Client: The target is an ImmA/IrrE family metallo-endopeptidase from Leptotrichia, possibly only one domain of it. The binder is a minibinder of 87 residues.
Target sequence: MDKIKILGQTYNIIEKDMKNEEVIFGEIEYLTNTIIINKKMQEEKKKITLLHEVLHAIFSQLRLDEKINESENLISSLAESLYMFLNENKNFISF
Starting binder: MSERDERRRRRRERERHRFTEEDHRRAGRRLRRRLREVFQSPEVQEKMARVRRRVAESGSDPMEALAELLGDREFLKAYLRRAAEFL

This is the structural model for those sequences.
Amino acid sequence: MDKIKILGQTYNIIEKDMKNEEVIFGEIEYLTNTIIINKKMQEEKKKITLLHEVLHAIFSQLRLDEKINESENLISSLAESLYMFLNENKNFISF
Amino acid sequence: MSERDERRRRRRERERHRFTEEDHRRAGRRLRRRLREVFQSPEVQEKMARVRRRVAESGSDPMEALAELLGDREFLKAYLRRAAEFL
Repeated sequence: MDKIKILGQTYNIIEKDMKNEEVIFGEIEYLTNTIIINKKMQEEKKKITLLHEVLHAIFSQLRLDEKINESENLISSLAESLYMFLNENKNFISF
Repeated sequence: MSERDERRRRRRERERHRFTEEDHRRAGRRLRRRLREVFQSPEVQEKMARVRRRVAESGSDPMEALAELLGDREFLKAYLRRAAEFL
């Protein structure tokens, strides 16, 4: 997947080799509508990271309080808990 | 530096978010478990069923369909408010 439509806006998805940034999983750039995923990650972690950045995009487009969108702890927890729920209940949605 | 310049700088700093390994470690196992339980409520499951139906009926990309559901402002804010009680 190299593009994704989120609430009517299209984002580019780019996998990037981040050799000197091993601690960075992903990034979202709002000015360019670009989601960047660390290419070196395992596929499951890439999917969780994509969901993480998609949540950032949703929160930004909905104009939610910046404190919420700035809380990576909360966003990461939402992304992982949702991913785990969907993975346990694949009859709902599988990706 | 004027207030307008300060506001532009803060906006540019907000124009991207980075997800790091440290952020992942901070999202504790207890918090993730509690948030998963929130997503298992009957209300969330009903909304997830609607997303599944849309994917099955229209062949929509599952992530795009999920994003539409998560974009329900009242739904998302209600669940974030409950989650914030654990932070």
What does the site look like?

Consultant: It has three main parts. A target strand, F25 to E29, pairs through its backbone with the binder's own strand around H17 and F19. Next to it, target helices present acids (E72, E80, E88) among greasy residues such as L78 and L82. Elsewhere, target I4, F92, I93 and F95 offer more greasy surface to the binder's later helices. Target H52, E53 and H56 belong to the HExxH motif typical of zinc-dependent peptidases. Every structure and every effect on binding discussed here is a model's reasonable guess, not a measurement.

Client: Take the starting design as the template. What does R16K+A27K+Q40K+L80A do?

Consultant: This variant ranks lower in the predictions, so the template stays. On the binder's strand, R16 forms a salt bridge with target E27 and packs against E27 and E29; K16 keeps only the packing on E29. In the binder's last helix, L80 packs on target F59 and I68, while A80 makes only slight contact there. A27's backbone hydrogen bond to target N73 fades too, and K40 has no steady partner. Alanine's smaller greasy surface may contribute, but four mutations share the result.

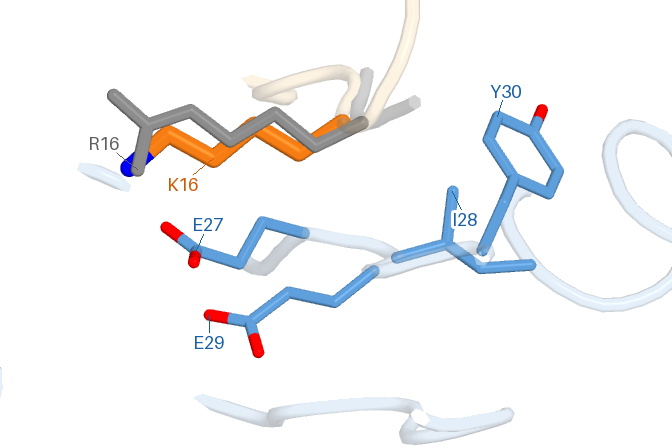
Close-up of R16K, with the old side chain in gray, the new one in orange and target residues E27, I28, E29 and Y30 in blue. Each close-up shows one of several predicted models, with close polar atoms joined by dashes; some don't hold up in repeat predictions, and the text doesn't count them.

Client: And R52K+E64L+L66G?

Consultant: It is predicted to diminish binding severely, and none of it is kept. In the template, R52 packs on target F92, L66 packs on L82 and I93, and E64 packs on I4 and K5 while its side chain hydrogen-bonds to K5's backbone. The model finds no dependable placement for the variant, so its new contacts can't be read. Losing leucine's greasy surface at 66 is one plausible cost among three mutations.

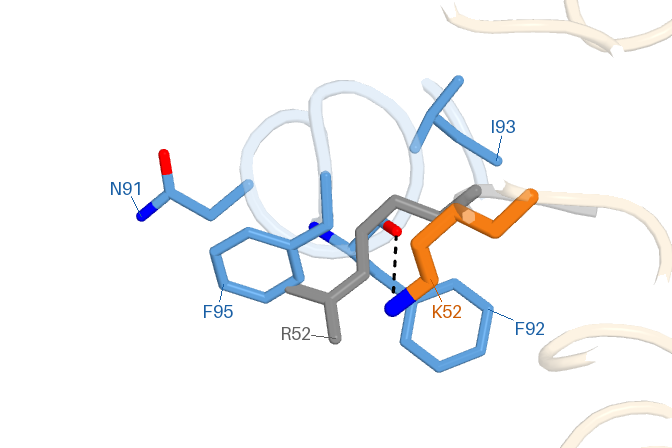
Close-up of R52K, with target residues N91, F92, I93 and F95.

Client: What about R26Q+L76Q+L80V?

Consultant: Predicted affinity decreases, and the template is unchanged. V80 still packs on target F59 and I68, as L80 does. Q76 keeps the packing on F59 and adds L64, and position 26 only grazes N73 either way. Binder R73, though not mutated, loses its side-chain hydrogen bond to the backbone of target L62. Polar glutamine is probably a poorer match than leucine for this greasy patch, but the contacts explain little of the drop.

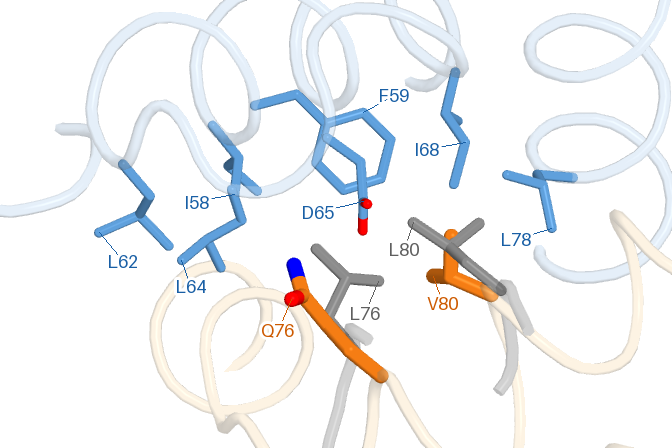
Close-up of L80V and L76Q, with target residues I58, F59, L62, L64, D65, I68 and L78.

Client: Next, E21K+A27I+M48R+A67F.

Consultant: A large predicted loss, so the template stands. E21 pairs backbone to backbone with target V23 and packs on V23 and F25. M48 packs on F92, A27 holds N73 through its backbone, and A67 lies lightly against I6, L7, V54 and I58. The variant's pose is too uncertain to show what replaces these contacts. Phenylalanine is much bulkier than alanine and may crowd position 67, though nothing here isolates it.

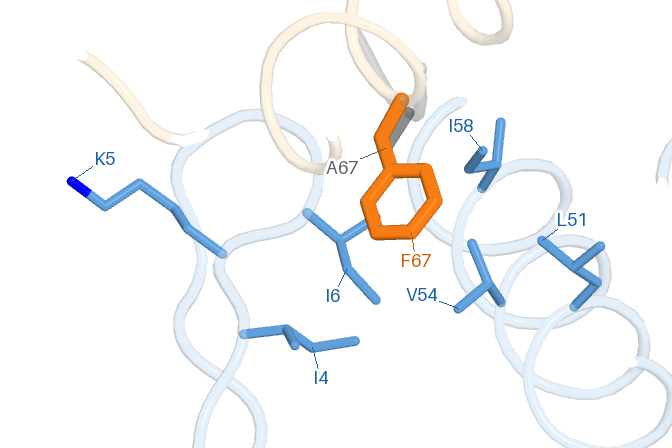
Close-up of A67F, with target residues I4, K5, I6, L51, V54 and I58.

Client: How does R32V+K77V+L80P fare?

Consultant: It ranks lower by prediction and is not adopted. R32, on a binder helix, packs on target S77 and E80 and forms a salt bridge with E80; V32 keeps only S77. P80 loses L80's packing on F59 and I68, and position 77 has no steady contact before or after. Uncharged valine can't pair with acidic E80, which likely accounts for part of the loss, alongside the change at 80.

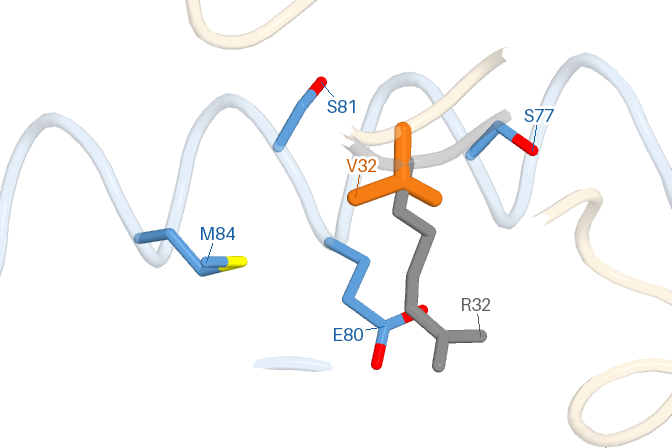
Close-up of R32V, with target residues S77, E80, S81 and M84.

Client: Now the strand: H17K+F19Y, together with R52L.

Consultant: The modelled interaction gets far weaker, and the template is retained. H17 pairs by backbone with target I28, hydrogen-bonds to Y30 and packs on Y30, H56 and N69. F19 pairs by backbone with F25 and G26 and packs on F25, T49, H52 and S76. R52 packs on F92. With no trustworthy pose for the variant, the contacts can't say which mutation does the damage.

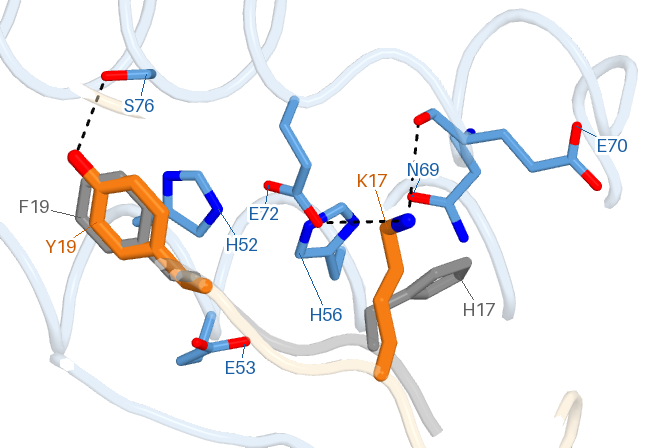
Close-up of F19Y and H17K, with target residues H52, E53, H56, N69, E70, E72 and S76.

Client: And E15I+R25E+R36Y?

Consultant: This one is predicted to boost binding, so all three mutations enter the template. R36 packs on target S81 and M84 and forms a salt bridge with E88; Y36 packs on M84 and F85 and hydrogen-bonds to E88. I15 keeps the backbone pairing with Y30 but gives up packing on L31, and position 25 has no steady contact either way. Tyrosine's mix of aromatic and polar character probably suits this spot, though the gain belongs to the group.

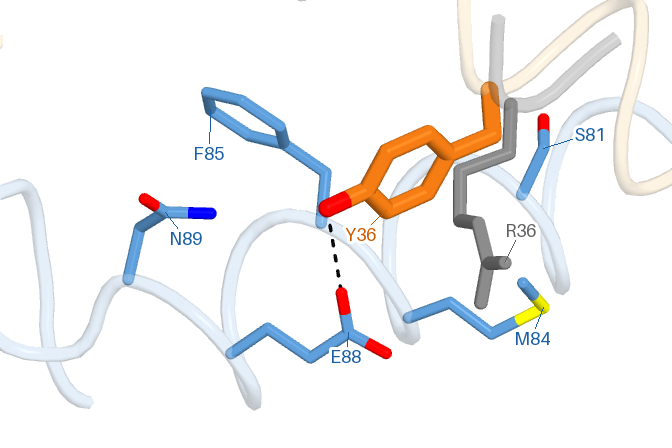
Close-up of R36Y, with target residues S81, M84, F85, E88 and N89.

Client: On that updated template, what does R18S+Q45N do?

Consultant: Predicted affinity decreases, and neither mutation is carried forward. R18, on the strand, packs on target I24 and E27 and forms a salt bridge with E27; S18 only brushes G26 and E27. N45 does pack on F92, which Q45 met only lightly. Neighbouring H17 loses its packing on Y30 and N69. Serine is short and uncharged, so the lost reach toward E27 is a likely cost.

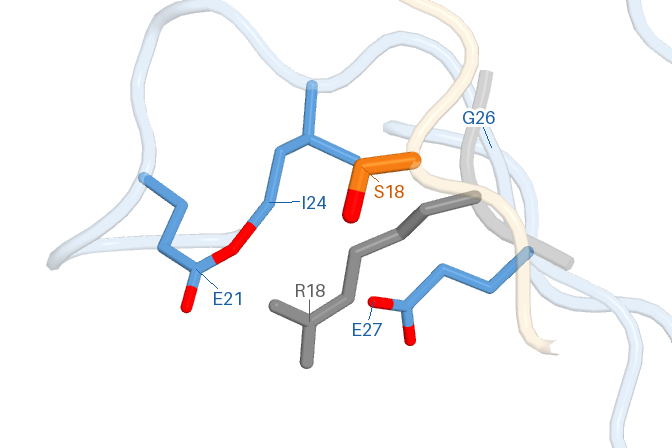
Close-up of R18S, with target residues E21, I24, G26 and E27.

Client: R16M+M63L+E64N+L70A?

Consultant: Much lower in the predicted ranking, so the template holds. R16 now has salt bridges with both target E27 and E29. M63 packs on I4, L50, L51 and F95, E64 holds I4 and K5 as before, and L70 packs on L55, I58 and L82. No confident arrangement emerges for the variant. Uncharged methionine can't replace R16's salt bridges, which may matter, but four mutations are entangled.

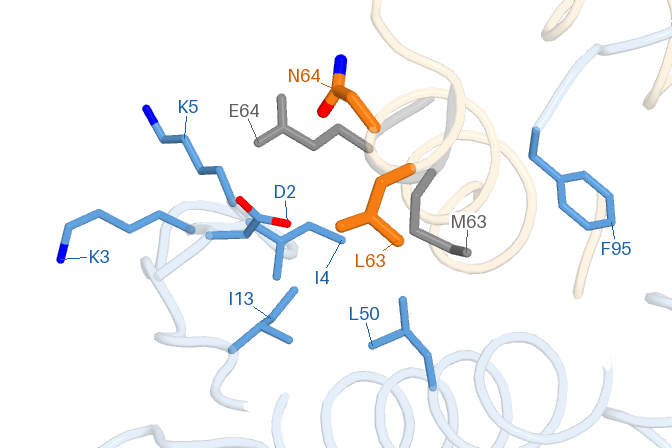
Close-up of M63L and E64N, with target residues D2, K3, I4, K5, I13, L50 and F95.

Client: What of P62K+E64N+Y79F?

Consultant: A steep predicted loss, and the template is unchanged. P62 packs on target F95, whereas K62 just skims I93 and S94. N64 keeps the hydrogen bond to K5's backbone but loses the packing on I4 and K5. F79 still packs on L78 but drops Y79's hydrogen bonds to S81 and to L78's backbone. A charged lysine is probably a poor fit beside greasy F95, though the other two mutations may contribute.

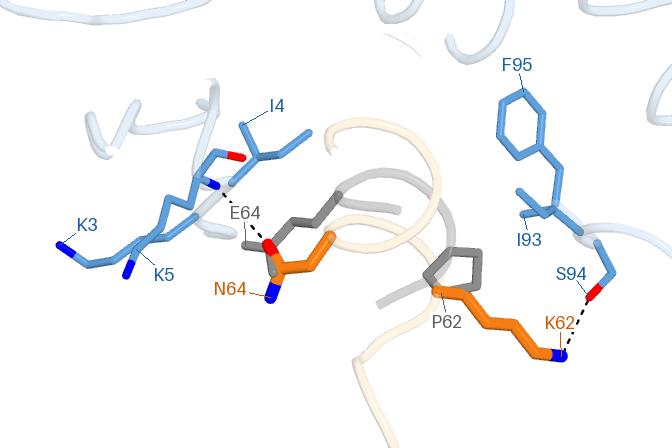
Close-up of E64N and P62K, with target residues K3, I4, K5, I93, S94 and F95.

Client: R32Y+R52V+L70Q?

Consultant: Binding is predicted to diminish sharply, so nothing is kept. The template's R32 has its salt bridge with target E80, R52 hydrogen-bonds to the backbone of N91 and packs on F92, and L70 packs on L55, I58 and L82. The model can't place the variant reliably. Polar glutamine among those greasy neighbours of L70 is a plausible part of the problem, not a proven one.

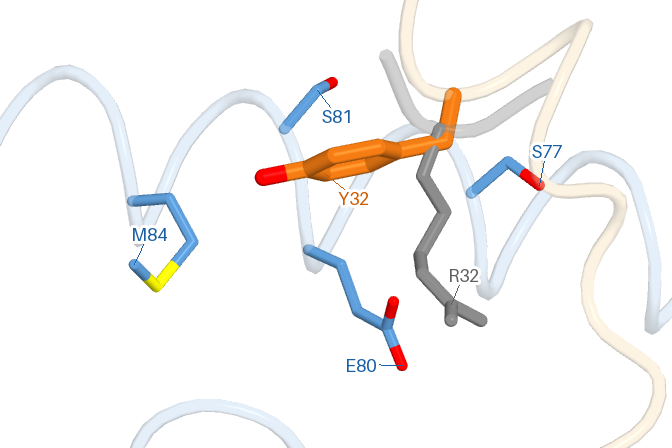
Close-up of R32Y, with target residues S77, E80, S81 and M84.

Client: M48F+R52Q+E64V+E68I?

Consultant: The modelled interaction again gets far weaker, and the template stays. M48 packs on target F85 and F92, R52 holds N91 and F92, and E64 holds I4 and K5; E68 has no steady contact. The variant's own contacts are unreadable for want of a confident pose. Valine can't make E64's side-chain hydrogen bond to K5's backbone, which may be one cost of several.

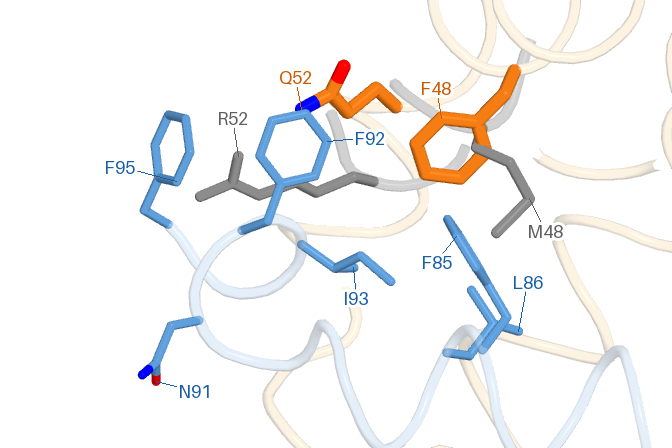
Close-up of R52Q and M48F, with target residues F85, L86, N91, F92, I93 and F95.

Client: And E13M+E21Y+F39M+Y79I?

Consultant: Predicted affinity is essentially level, so the template is not replaced. Y21 keeps E21's backbone pairing with target V23 and its packing on V23 and F25. M39 packs on S81, L82 and F85 just as F39 does. I79 loses Y79's contacts with L78 and S81, and E13's faint touch on Y30 disappears. Methionine is greasy like phenylalanine, which probably helps position 39 tolerate the swap.

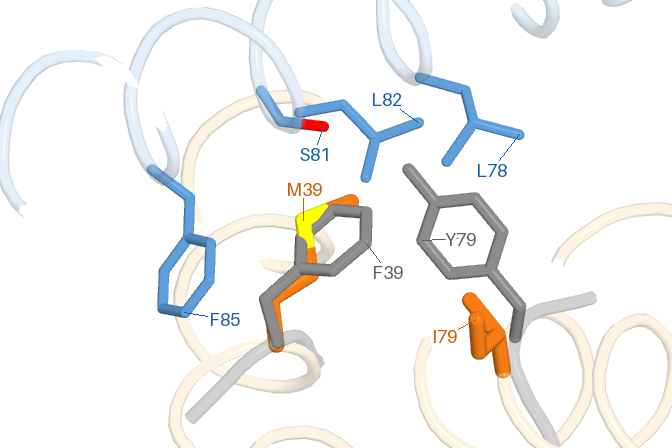
Close-up of F39M and Y79I, with target residues L78, S81, L82 and F85.

Client: R14P+L35F+M63L?

Consultant: A predicted gain, and all three mutations join the template. P14 packs on target Y30 and E66, where R14 has no steady contact. F35 keeps L35's packing on S77 and L78 and adds L74. L63 still packs on I4, L50 and F95, trading L51 for M1. Unmutated H17 also gains hydrogen bonds to H56 and E66. Phenylalanine's larger greasy surface likely helps at 35, but the credit is shared.

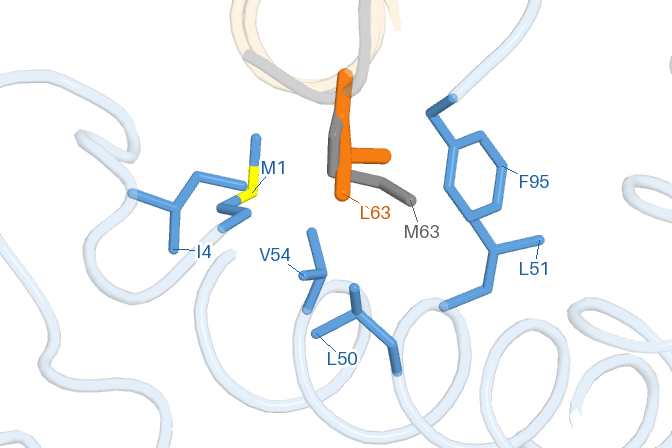
Close-up of M63L, with target residues M1, I4, L50, L51, V54 and F95.

Client: With those in place, F39L+R52A?

Consultant: The variant ranks higher in the predictions, and both mutations are carried forward. L39 keeps the packing on target S81, L82 and F85 but lets go of L78. A52 keeps F92 and loses N91. Unmutated L70 gains packing on L82. The altered side chains touch less of the target than before, so the contacts don't really explain the improvement.

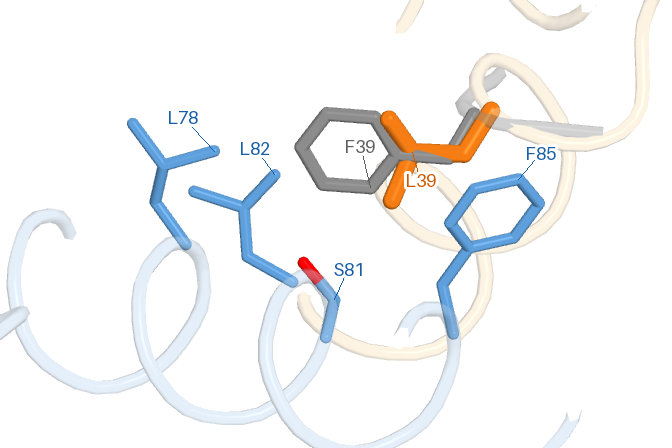
Close-up of F39L, with target residues L78, S81, L82 and F85.

Client: R18Y+A65G+L69F+A84R?

Consultant: Predicted affinity increases, so the template takes on all four. Y18 gives up R18's salt bridge with target E27 but packs on both I24 and E27. F69 packs on L86, F92 and I93, where L69 has no steady contact, and R84 forms a new salt bridge with D65. Position 65 has no steady contact either way. An aromatic ring at 69 probably suits that greasy patch, though no mutation is tested alone.

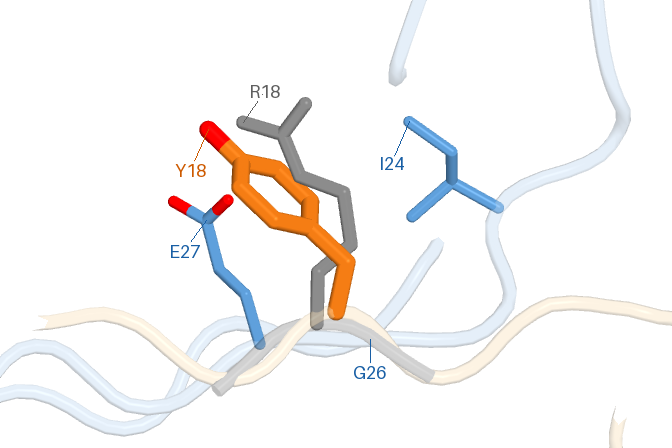
Close-up of R18Y, with target residues I24, G26 and E27.

Client: T20A+A56R+G71A?

Consultant: This is predicted to diminish binding, and the template remains. T20 packs on target I24, and the smaller A20 does not. R56 gains a hydrogen bond to the backbone of N91, and A71 packs on L7. Yet unmutated P62 and L66 lose F95, and A67 loses I4. Those losses may outweigh the local gains, but the contacts don't settle it.

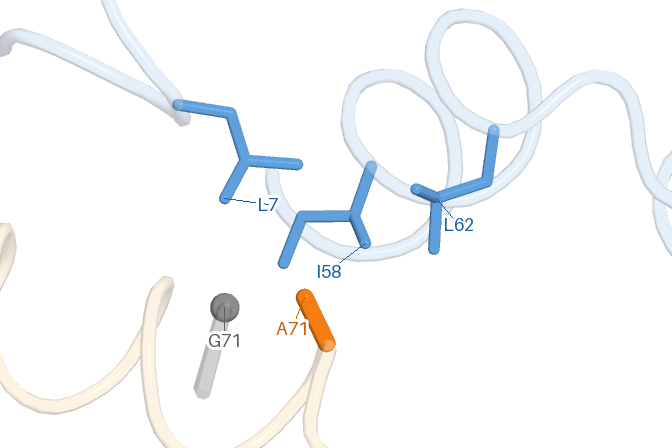
Close-up of G71A, with target residues L7, I58 and L62.

Client: I15R+H17R+F19Y?

Consultant: No real change is predicted, so the mutations are not adopted. R15 keeps the backbone pairing with target Y30. R17 keeps its backbone pairing with I28, forms a salt bridge with E72 and hydrogen-bonds to N69's backbone, but loses H17's packing on I28 and Y30. Y19 retains all of F19's contacts and adds a hydrogen bond to S76. Arginine's charge suits acidic E72, perhaps offsetting the lost packing.

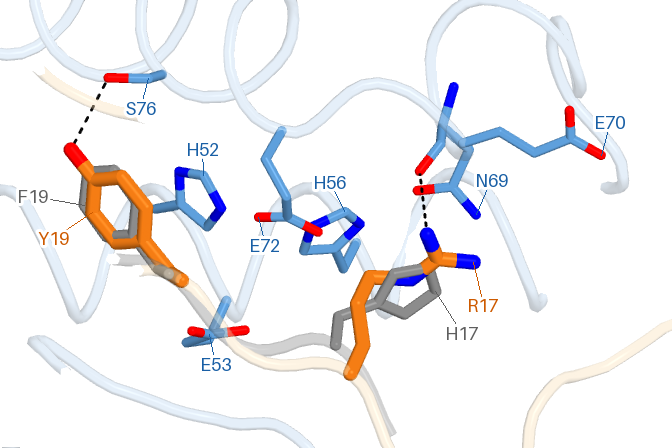
Close-up of F19Y and H17R, with target residues H52, E53, H56, N69, E70, E72 and S76.

Client: R16Y+F19M+A27V?

Consultant: The prediction is again about even, and the template stands. Y16 replaces R16's salt bridges with target E27 and E29 by a hydrogen bond to E29, and still packs there. M19 keeps the backbone pairing and the packing on F25, T49 and H52, but not S76. V27 packs on S76 and S77, which A27 only grazes. H17 loses its hydrogen bond to E72. Methionine remains greasy, which likely helps at 19.

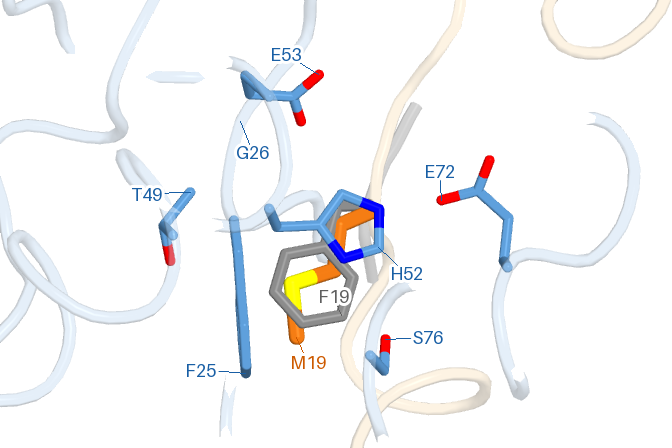
Close-up of F19M, with target residues F25, G26, T49, H52, E53, E72 and S76.

Client: So which design comes out on top, and what does this target want from a binder?

Consultant: The best is the template completed by R18Y+A65G+L69F+A84R. It also carries E15I, R25E, R36Y, R14P, L35F, M63L, F39L and R52A, and its predicted affinity is far above that of the starting design.
Best design: MSERDERRRRRREPIRHYFTEEDHERAGRRLRRRFYEVLQSPEVQEKMARVARRVAESGSDPLEGLAEFLGDREFLKAYLRRAREFL

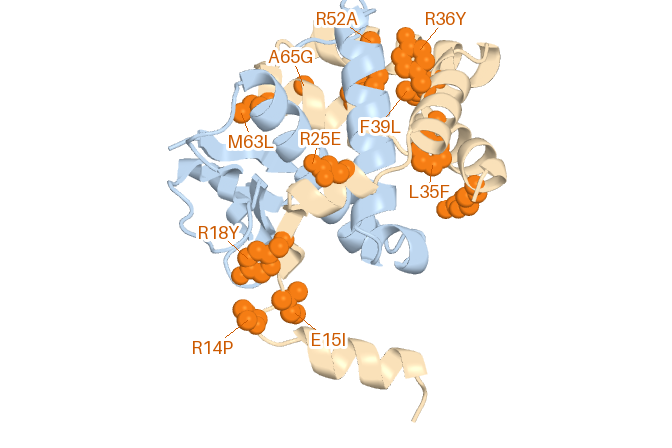
The whole final complex, with the target in pale blue, the binder in pale orange and the side chains that differ from the start as orange spheres.

Consultant: The predictions favor a binder strand that pairs with target F25 to Y30. There, position 19 wants a large greasy or aromatic side chain: F is kept, while Y and M each appear in a level variant, though Y also appears in a poor one. Position 18 seems to want reach toward I24 and E27, which Y has and S lacks.

Facing the acidic helix, R32 looks worth keeping for E80, since V and Y both come with losses. Y36 suits M84, F85 and E88, and position 39 accepts F, M or L. R16 pairs with E27 and E29; K and M accompany losses there, but Y breaks even.

On the greasy surfaces, the predictions favor F35, F69 and leucine at 70 and 80, where every replacement tried sits in a weaker variant. E64 also looks worth keeping for I4 and K5, as L, N and V all coincide with large losses. Position 52 is less clear: K, L, V and Q come with large losses, yet A comes with a gain.

What to avoid, as far as the predictions go, is lysine beside F95, polar or shrunken side chains in greasy pockets, and short ones where the strand must reach an acid. Since mutations always arrive in groups, each of these is a lean, not a rule.